# Designing a nanobody against a bacterial V-type ATPase F subunit

The site on this target, the F subunit of a bacterial vacuolar H+-transporting ATPase, poses a problem of mixed chemistry. Methionine, leucine, isoleucine and valine side chains lie among lysines and glutamates, so a binder must cover nonpolar surface while accommodating nearby charges and backbone groups. All structures here are generated by a model, and effects on binding are predicted from those interfaces, not measured.

Target sequence: MKIRVVGDIITVRGIGFAGVDGAVAETADEARAAIRRFLAEPGVGLVLVAQSLAAQLGEEFDEYKIRKEMPLVLNIPDRTGAGGDNIENLVQKTLGIRV

Starting nanobody: QVQLVESGGGLVRPGGSLRLSCAASGSGAIILQMGWYRQAPGKQRELVARINVNGGANYADSVKGRFTISRDNAKNAVYLQMNSLKPEDTAVYYCNATALSGRLNDYWGQGTQVTVSS

Structure prediction before any mutation:
Amino acid sequence: MKIRVVGDIITVRGIGFAGVDGAVAETADEARAAIRRFLAEPGVGLVLVAQSLAAQLGEEFDEYKIRKEMPLVLNIPDRTGAGGDNIENLVQKTLGIRV
Amino acid sequence: QVQLVESGGGLVRPGGSLRLSCAASGSGAIILQMGWYRQAPGKQRELVARINVNGGANYADSVKGRFTISRDNAKNAVYLQMNSLKPEDTAVYYCNATALSGRLNDYWGQGTQVTVSS
């Protein structure tokens, strides 16, 4: 299954080096369009959304997070260039869990 | 690599209850979704219930109202409370997890037998 990311250009490029494709979005409307496109894409299991965009979406994003079917939608920290962690670490920071 | 260990299967009379447990362990993967599938003899494996990391749950129509899936994120464990069991619930029940470890991967337990019979 594929992973997709929605975020600013720094976030998309940073995660792109890990082989995860994404869409650049600067506004809630752009993020919504990208999320909807990825939710409709065959073979996508996880859609990651930068926290700043998730915050702009507000309650709408909370509805994405409670999806019962894959793809799952999770927020990740906005990437600032420092500490360029792998995707697991970014998701762990949001969820606070790891095996 | 993620290992799934199931428990709680057994023999029960119609109308009875069982509680299945599955715990995940491994090398730092993040468990995004856990669930239960079942396979009766001569049938394809089918989804019974699944629950994502945010608590969203989905059930097969045949078990809605009788089965409840729950999870403990701190333990990476999933539970299936099975009430009002029927002979048609007889199957091998498999724990499944979708985990992030470099990529999204699916992992399967060895299965536990549930038999509902008089």

Numbering is sequential along each chain, not by an antibody scheme. Every mutation is made in the nanobody and judged against the parent sequence, the best so far.

At the outset, the nanobody's CDR3 sets Leu100 and Leu104 against largely nonpolar target surface. CDR2 hydrogen-bonds to the backbone at target Lys65 and Arg67, while CDR1 reaches the C-terminal helix and tail.

1. Gly102Arg/Asp106Phe is expected to reduce affinity sharply. In the parent's CDR3, Gly102 makes a backbone hydrogen bond to target Glu88, and Asp106 only grazes target Met1. The variant has no reliable pose. Arginine may disturb a loop shape that glycine allows, though the phenylalanine could also be responsible.

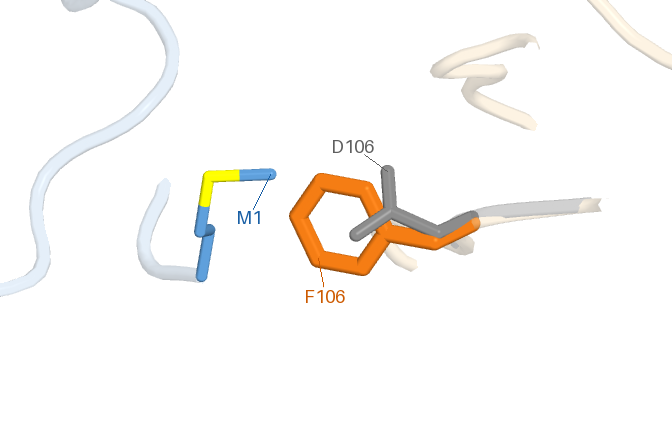
Asp106Phe near target Met1, overlaid on the parent's pose, with the old side chain gray, the new one orange and target residues blue. Throughout, dashed lines are the polar contacts of just the one model drawn; the discussion ignores those that don't recur across predictions.

2. With Gln33Tyr/Leu104Phe, predicted binding is essentially unchanged. Phe104 covers the same target residues as leucine: Met1, Ile3, Gly45 and Leu46. In CDR1, Tyr33 keeps glutamine's contact with target Met70, adds Met1 and Leu72, and hydrogen-bonds to the Gly45 and Leu72 backbone. Losses elsewhere, including the nanobody's Thr98 leaving target Met70, may offset these gains. The parent stays.

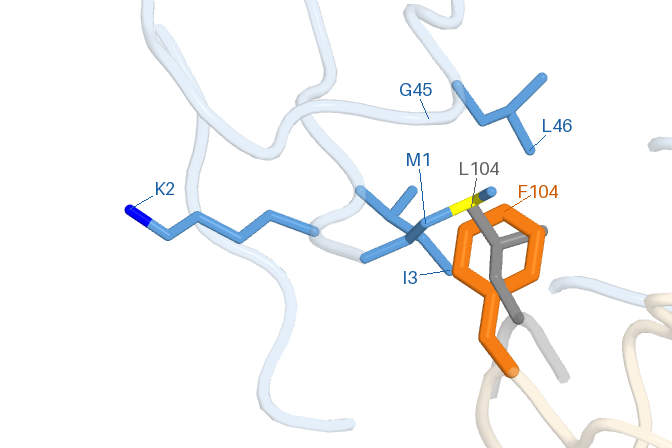
Leu104Phe beside target Met1, Ile3, Gly45 and Leu46.

3. Gly26Leu/Leu104Asn is expected to be a much weaker binder, and the model cannot place it confidently. Gly26 in CDR1 merely brushes target Val99, so suspicion falls on Asn104, which would put a polar amide on the nonpolar patch that leucine covers.

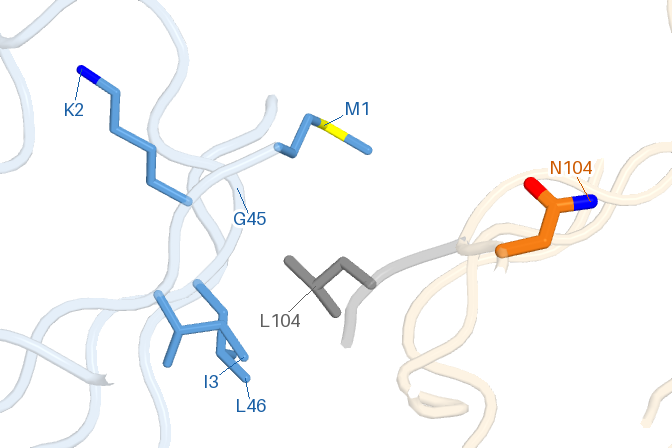
Leu104Asn overlaid on the parent's pose, near target Met1, Ile3 and Leu46.

4. Ile30Met/Thr98Asp is predicted to impair binding severely. The parent's Ile30 in CDR1 rests on target Glu88, Val91 and Gln92, and its Thr98 in CDR3 on target Met70. No trustworthy pose remains. Burying a carboxylate against methionine is probably costly, and the flexible Met30 may fit the helix less well.

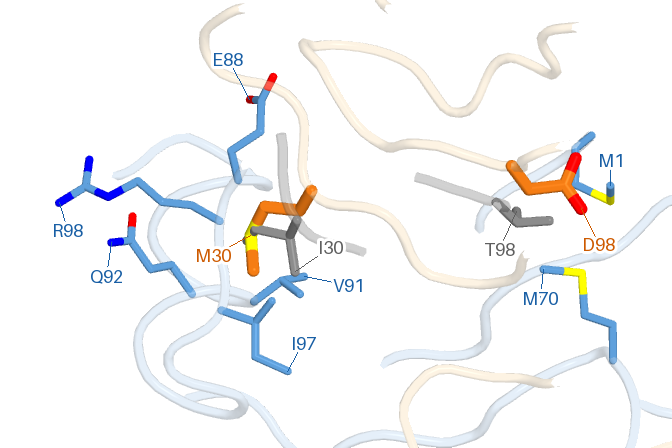
Ile30Met/Thr98Asp with target Met70, Glu88, Val91 and Gln92.

5. Predicted binding is weaker for Leu32Val/Asn52Phe. The shorter Val32 in CDR1 only skims target Leu46, which leucine packs against. In CDR2, Phe52 retains target Leu72 and adds Met1, Gly45 and Met70, but cannot make asparagine's hydrogen bond to the Arg67 backbone. The pose shifts, and the nanobody's Asn54 loses its hydrogen bond too, so the extra packing seems to cost CDR2 its register.

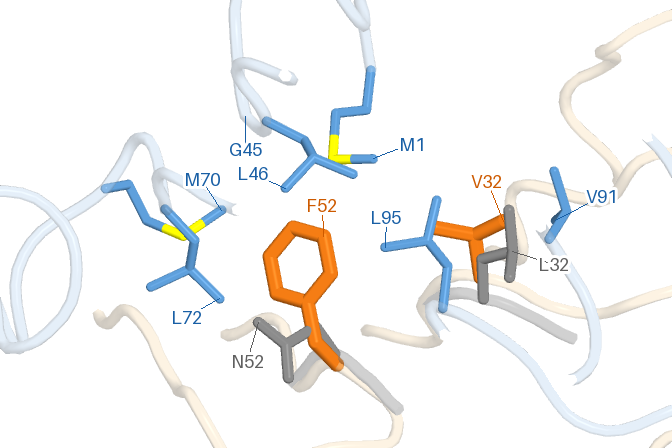
Asn52Phe/Leu32Val near target Leu46, Met70 and Leu72, with the old binder overlaid on the new pose.

6. Asn54Asp/Asp106Glu is expected to reduce affinity. Asn54 in CDR2 hydrogen-bonds to the backbone of target Lys65, whereas aspartate, lacking the amide donor, hardly touches it. Glu106 makes no lasting contact. The missing bond is a plausible cause.

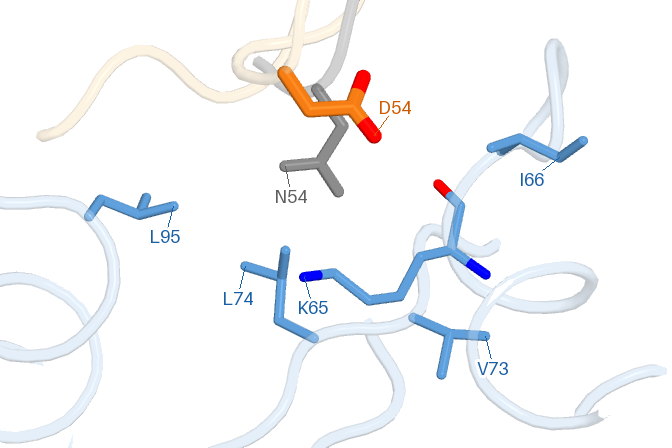
Asn54Asp near target Lys65 and Ile66.

7. For Asn52Asp/Leu104Pro, predicted binding is far weaker, with no dependable pose. Aspartate cannot donate a hydrogen bond to the target's Arg67 backbone as asparagine can, and proline both constrains CDR3 and shortens its reach toward target Ile3 and Leu46. Either could suffice.

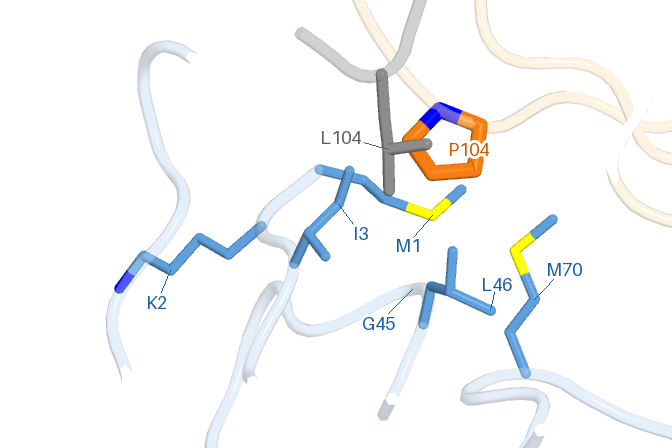
Leu104Pro beside target Met1, Ile3 and Leu46.

8. Arg50Ser/Leu100Ala is predicted to impair binding greatly, and no convincing complex emerges. Arg50 in CDR2 only grazes target Glu69, but Leu100 lies against target Ile87, Glu88 and Val91. A methyl group would probably leave much of that helix face uncovered.

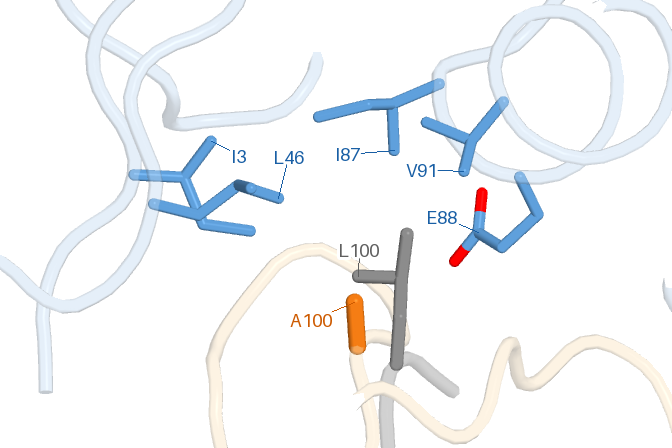
Leu100Ala facing target Ile87, Glu88 and Val91.

9. Asn54Tyr/Thr98Tyr is expected to be a far weaker binder. Large rings replace the small side chains that meet the target's Lys65 backbone and Met70. Crowding at either place is plausible, but without a settled pose the cause stays uncertain.

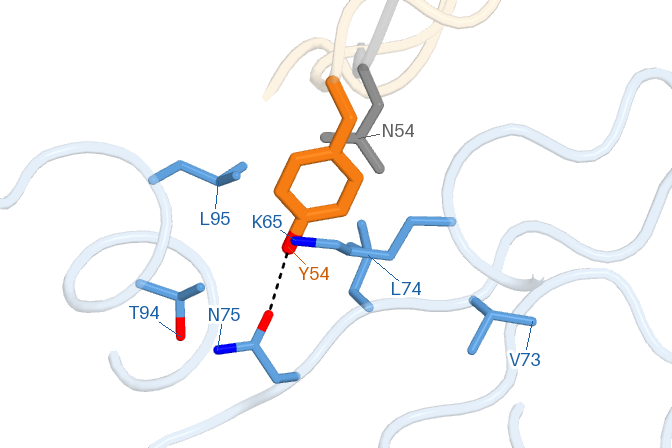
Asn54Tyr near target Lys65, Leu74 and Leu95.

10. Gly26Ala/Ala29His leaves predicted binding about the same, and the parent is retained. Ala26 has no stable contact, and His29 only brushes target Val99, where alanine makes a backbone hydrogen bond. The nanobody's Gly28 also loses its bond to target Arg98. CDR1's hold on this tail apparently contributes little.

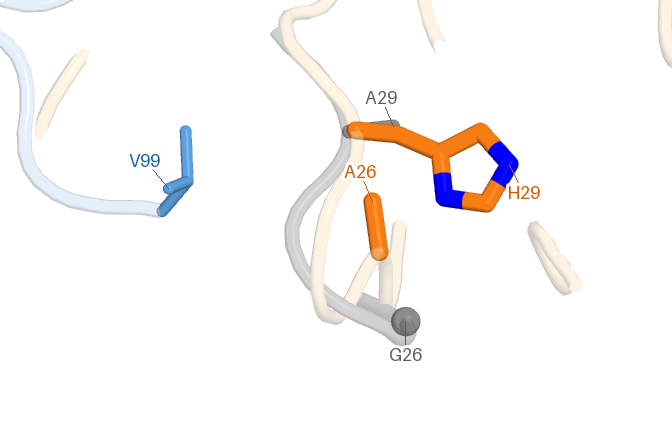
Ala29His/Gly26Ala near target Val99.

11. Asn54Leu/Thr98Ile is expected to enhance affinity. Leu54 exchanges the backbone hydrogen bond for packing on target Lys65 and Leu74, while Ile98 keeps target Met70 and adds Met1. Medium-sized aliphatic groups seem to suit these surfaces, including the hydrocarbon stem of lysine, though neither mutation can be credited alone. CDR1 loses its contacts with target Arg98 and Val99, again suggesting that they are dispensable. This design becomes the parent sequence.

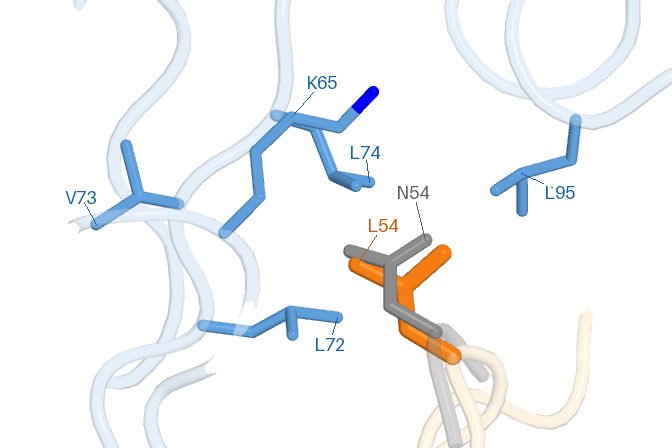
Asn54Leu beside target Lys65 and Leu74.

12. Ala29Asp/Ser101Arg is predicted to improve binding. Position 29 has no persistent contact before or after, and Arg101 in CDR3, like serine, only grazes target Glu88. Longer-range attraction to that glutamate is conceivable, but the contacts do not explain the gain. Both mutations join the parent sequence.

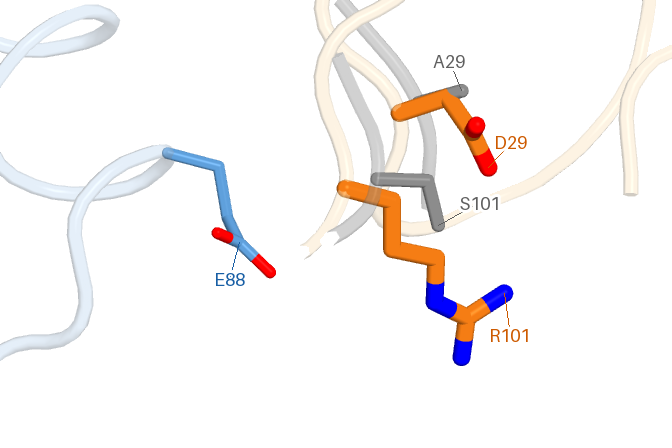
Ser101Arg/Ala29Asp with target Glu88.

13. Predicted binding is much weaker with Leu100Val/Leu104Asn, which yields no reliable pose. Valine offers less reach toward target Ile87 and Val91, and asparagine again brings polarity to target Ile3 and Leu46. Weakening both CDR3 leucine contacts together probably leaves too little nonpolar packing.

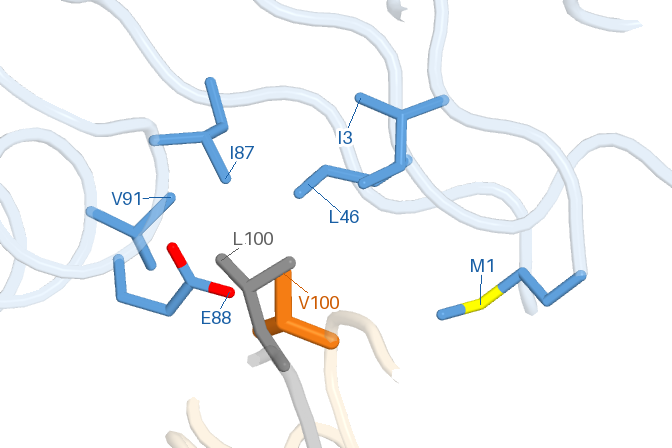
Leu100Val near target Ile87, Glu88 and Val91.

14. Gln33Leu/Ile98Arg is expected to reduce affinity drastically. Both parent residues pack on target Met70, and Ile98 also covers target Met1. The variant cannot be placed with confidence. As with aspartate at 98, a charge against these methionines is a likely liability, although Leu33 may contribute.

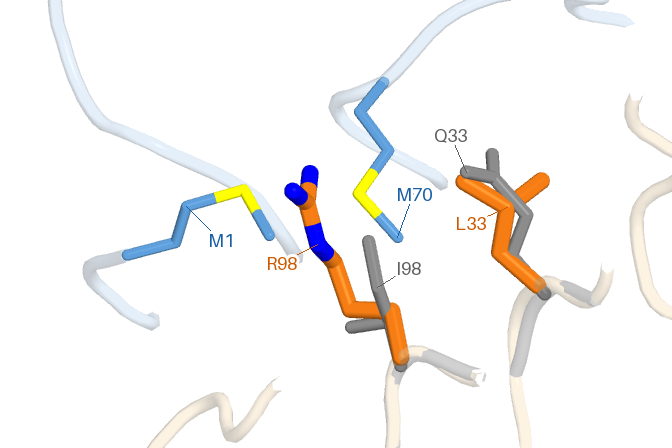
Ile98Arg/Gln33Leu overlaid on the parent's pose, beside target Met1 and Met70.

15. Gly28Lys/Leu54Phe is expected to be a much weaker binder. Lys28 in CDR1 finds no steady partner, where glycine brushes target Glu88. The nanobody adopts a different pose, with Phe54 leaving target Lys65 for a hydrophobic cluster that includes Leu48, Leu74, Ile76 and Val91. The ring may not fit leucine's place, and its broader packing evidently does not make up for the rearrangement.

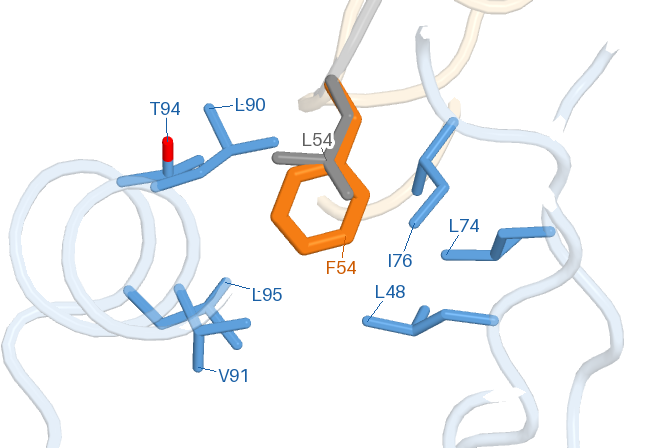
Leu54Phe among target Leu48, Leu74, Ile76 and Val91, with the old binder overlaid on the new pose.

16. Gln33Met/Arg103Trp is predicted to impair binding heavily. Met33 preserves the contact with target Met70. In CDR3, Trp103 packs on target Ile3, Ala18, Gly19 and Val20, whereas arginine only skims Ile3. However, the neighboring Gly102 loses its hydrogen bond to target Glu88, suggesting that the indole pulls the loop out of position.

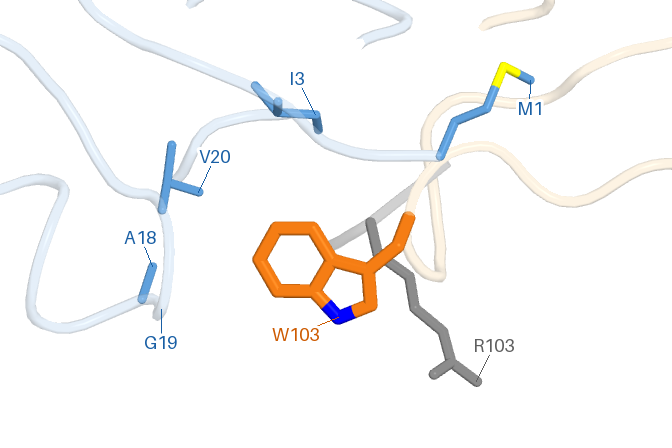
Arg103Trp beside target Ile3, Ala18, Gly19 and Val20.

17. With Leu100Ile/Arg103Ser, predicted binding is weaker. Ile100 keeps leucine's helix contacts and adds target Leu46, while Ser103, like arginine, scarcely touches the target. The contacts give no clear reason for the decline.

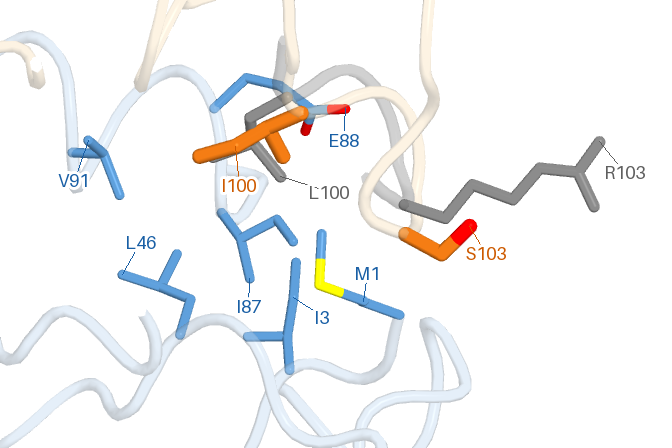
Leu100Ile/Arg103Ser with target Ile3, Leu46, Ile87 and Val91.

18. Leu32Ala/Leu54Arg is expected to reduce affinity greatly. Ala32 gives up the packing on target Leu46. Arg54 still lies on target Lys65 and hydrogen-bonds to the Lys65 and Val73 backbone, but loses Leu74. The nanobody's Leu104 also leaves target Ile3. The new hydrogen bonds seem a poor exchange for this nonpolar contact, and the parent stands.

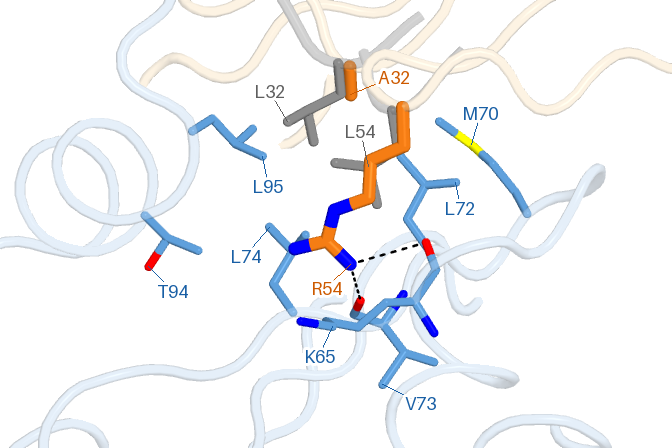
Leu54Arg/Leu32Ala near target Lys65, Leu72, Val73 and Leu74.

The best overall is design 12, carrying Ala29Asp/Asn54Leu/Thr98Ile/Ser101Arg. It is expected to be a much stronger binder than the starting nanobody, with moderate confidence in its modelled interface.

Final sequence: QVQLVESGGGLVRPGGSLRLSCAASGSGDIILQMGWYRQAPGKQRELVARINVLGGANYADSVKGRFTISRDNAKNAVYLQMNSLKPEDTAVYYCNAIALRGRLNDYWGQGTQVTVSS

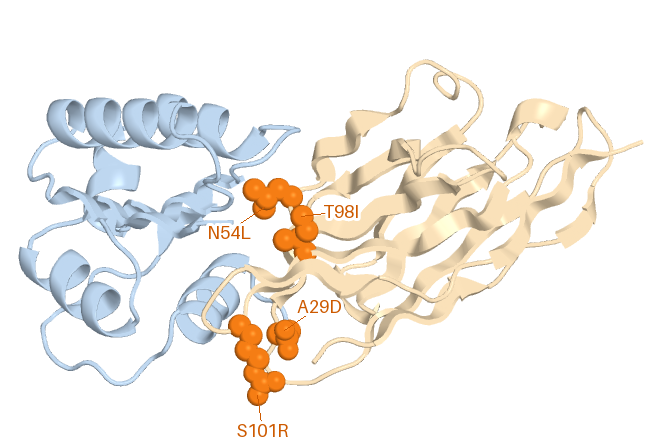
The final complex, with the target pale blue, the nanobody pale orange and side chains that differ from the start as orange spheres.

The predictions favor medium-sized hydrophobic side chains in a preserved pose, though paired mutations leave individual contributions uncertain. In CDR3, that means Ile98 on target Met1 and Met70, Leu100 on target Ile87 and Val91, and Leu104 on target Met1, Ile3 and Leu46, where phenylalanine also appears tolerated. In the other loops, they favor Leu54 on target Lys65 and Leu74, Leu32 on target Leu46, and Ile30 on the target helix around Val91. The nanobody's Asn52 and Gly102 are best kept for their hydrogen bonds to the target's Arg67 backbone and Glu88, and Asp29 with Arg101 is favored for unclear reasons.

The modelled results argue against charge at nanobody positions 54 and 98, smaller residues at 32 and 100, asparagine or proline at 104, and aromatic rings at 52, 54, 98 and 103. Added contacts appear to be worth little when they displace those already holding the loops in place.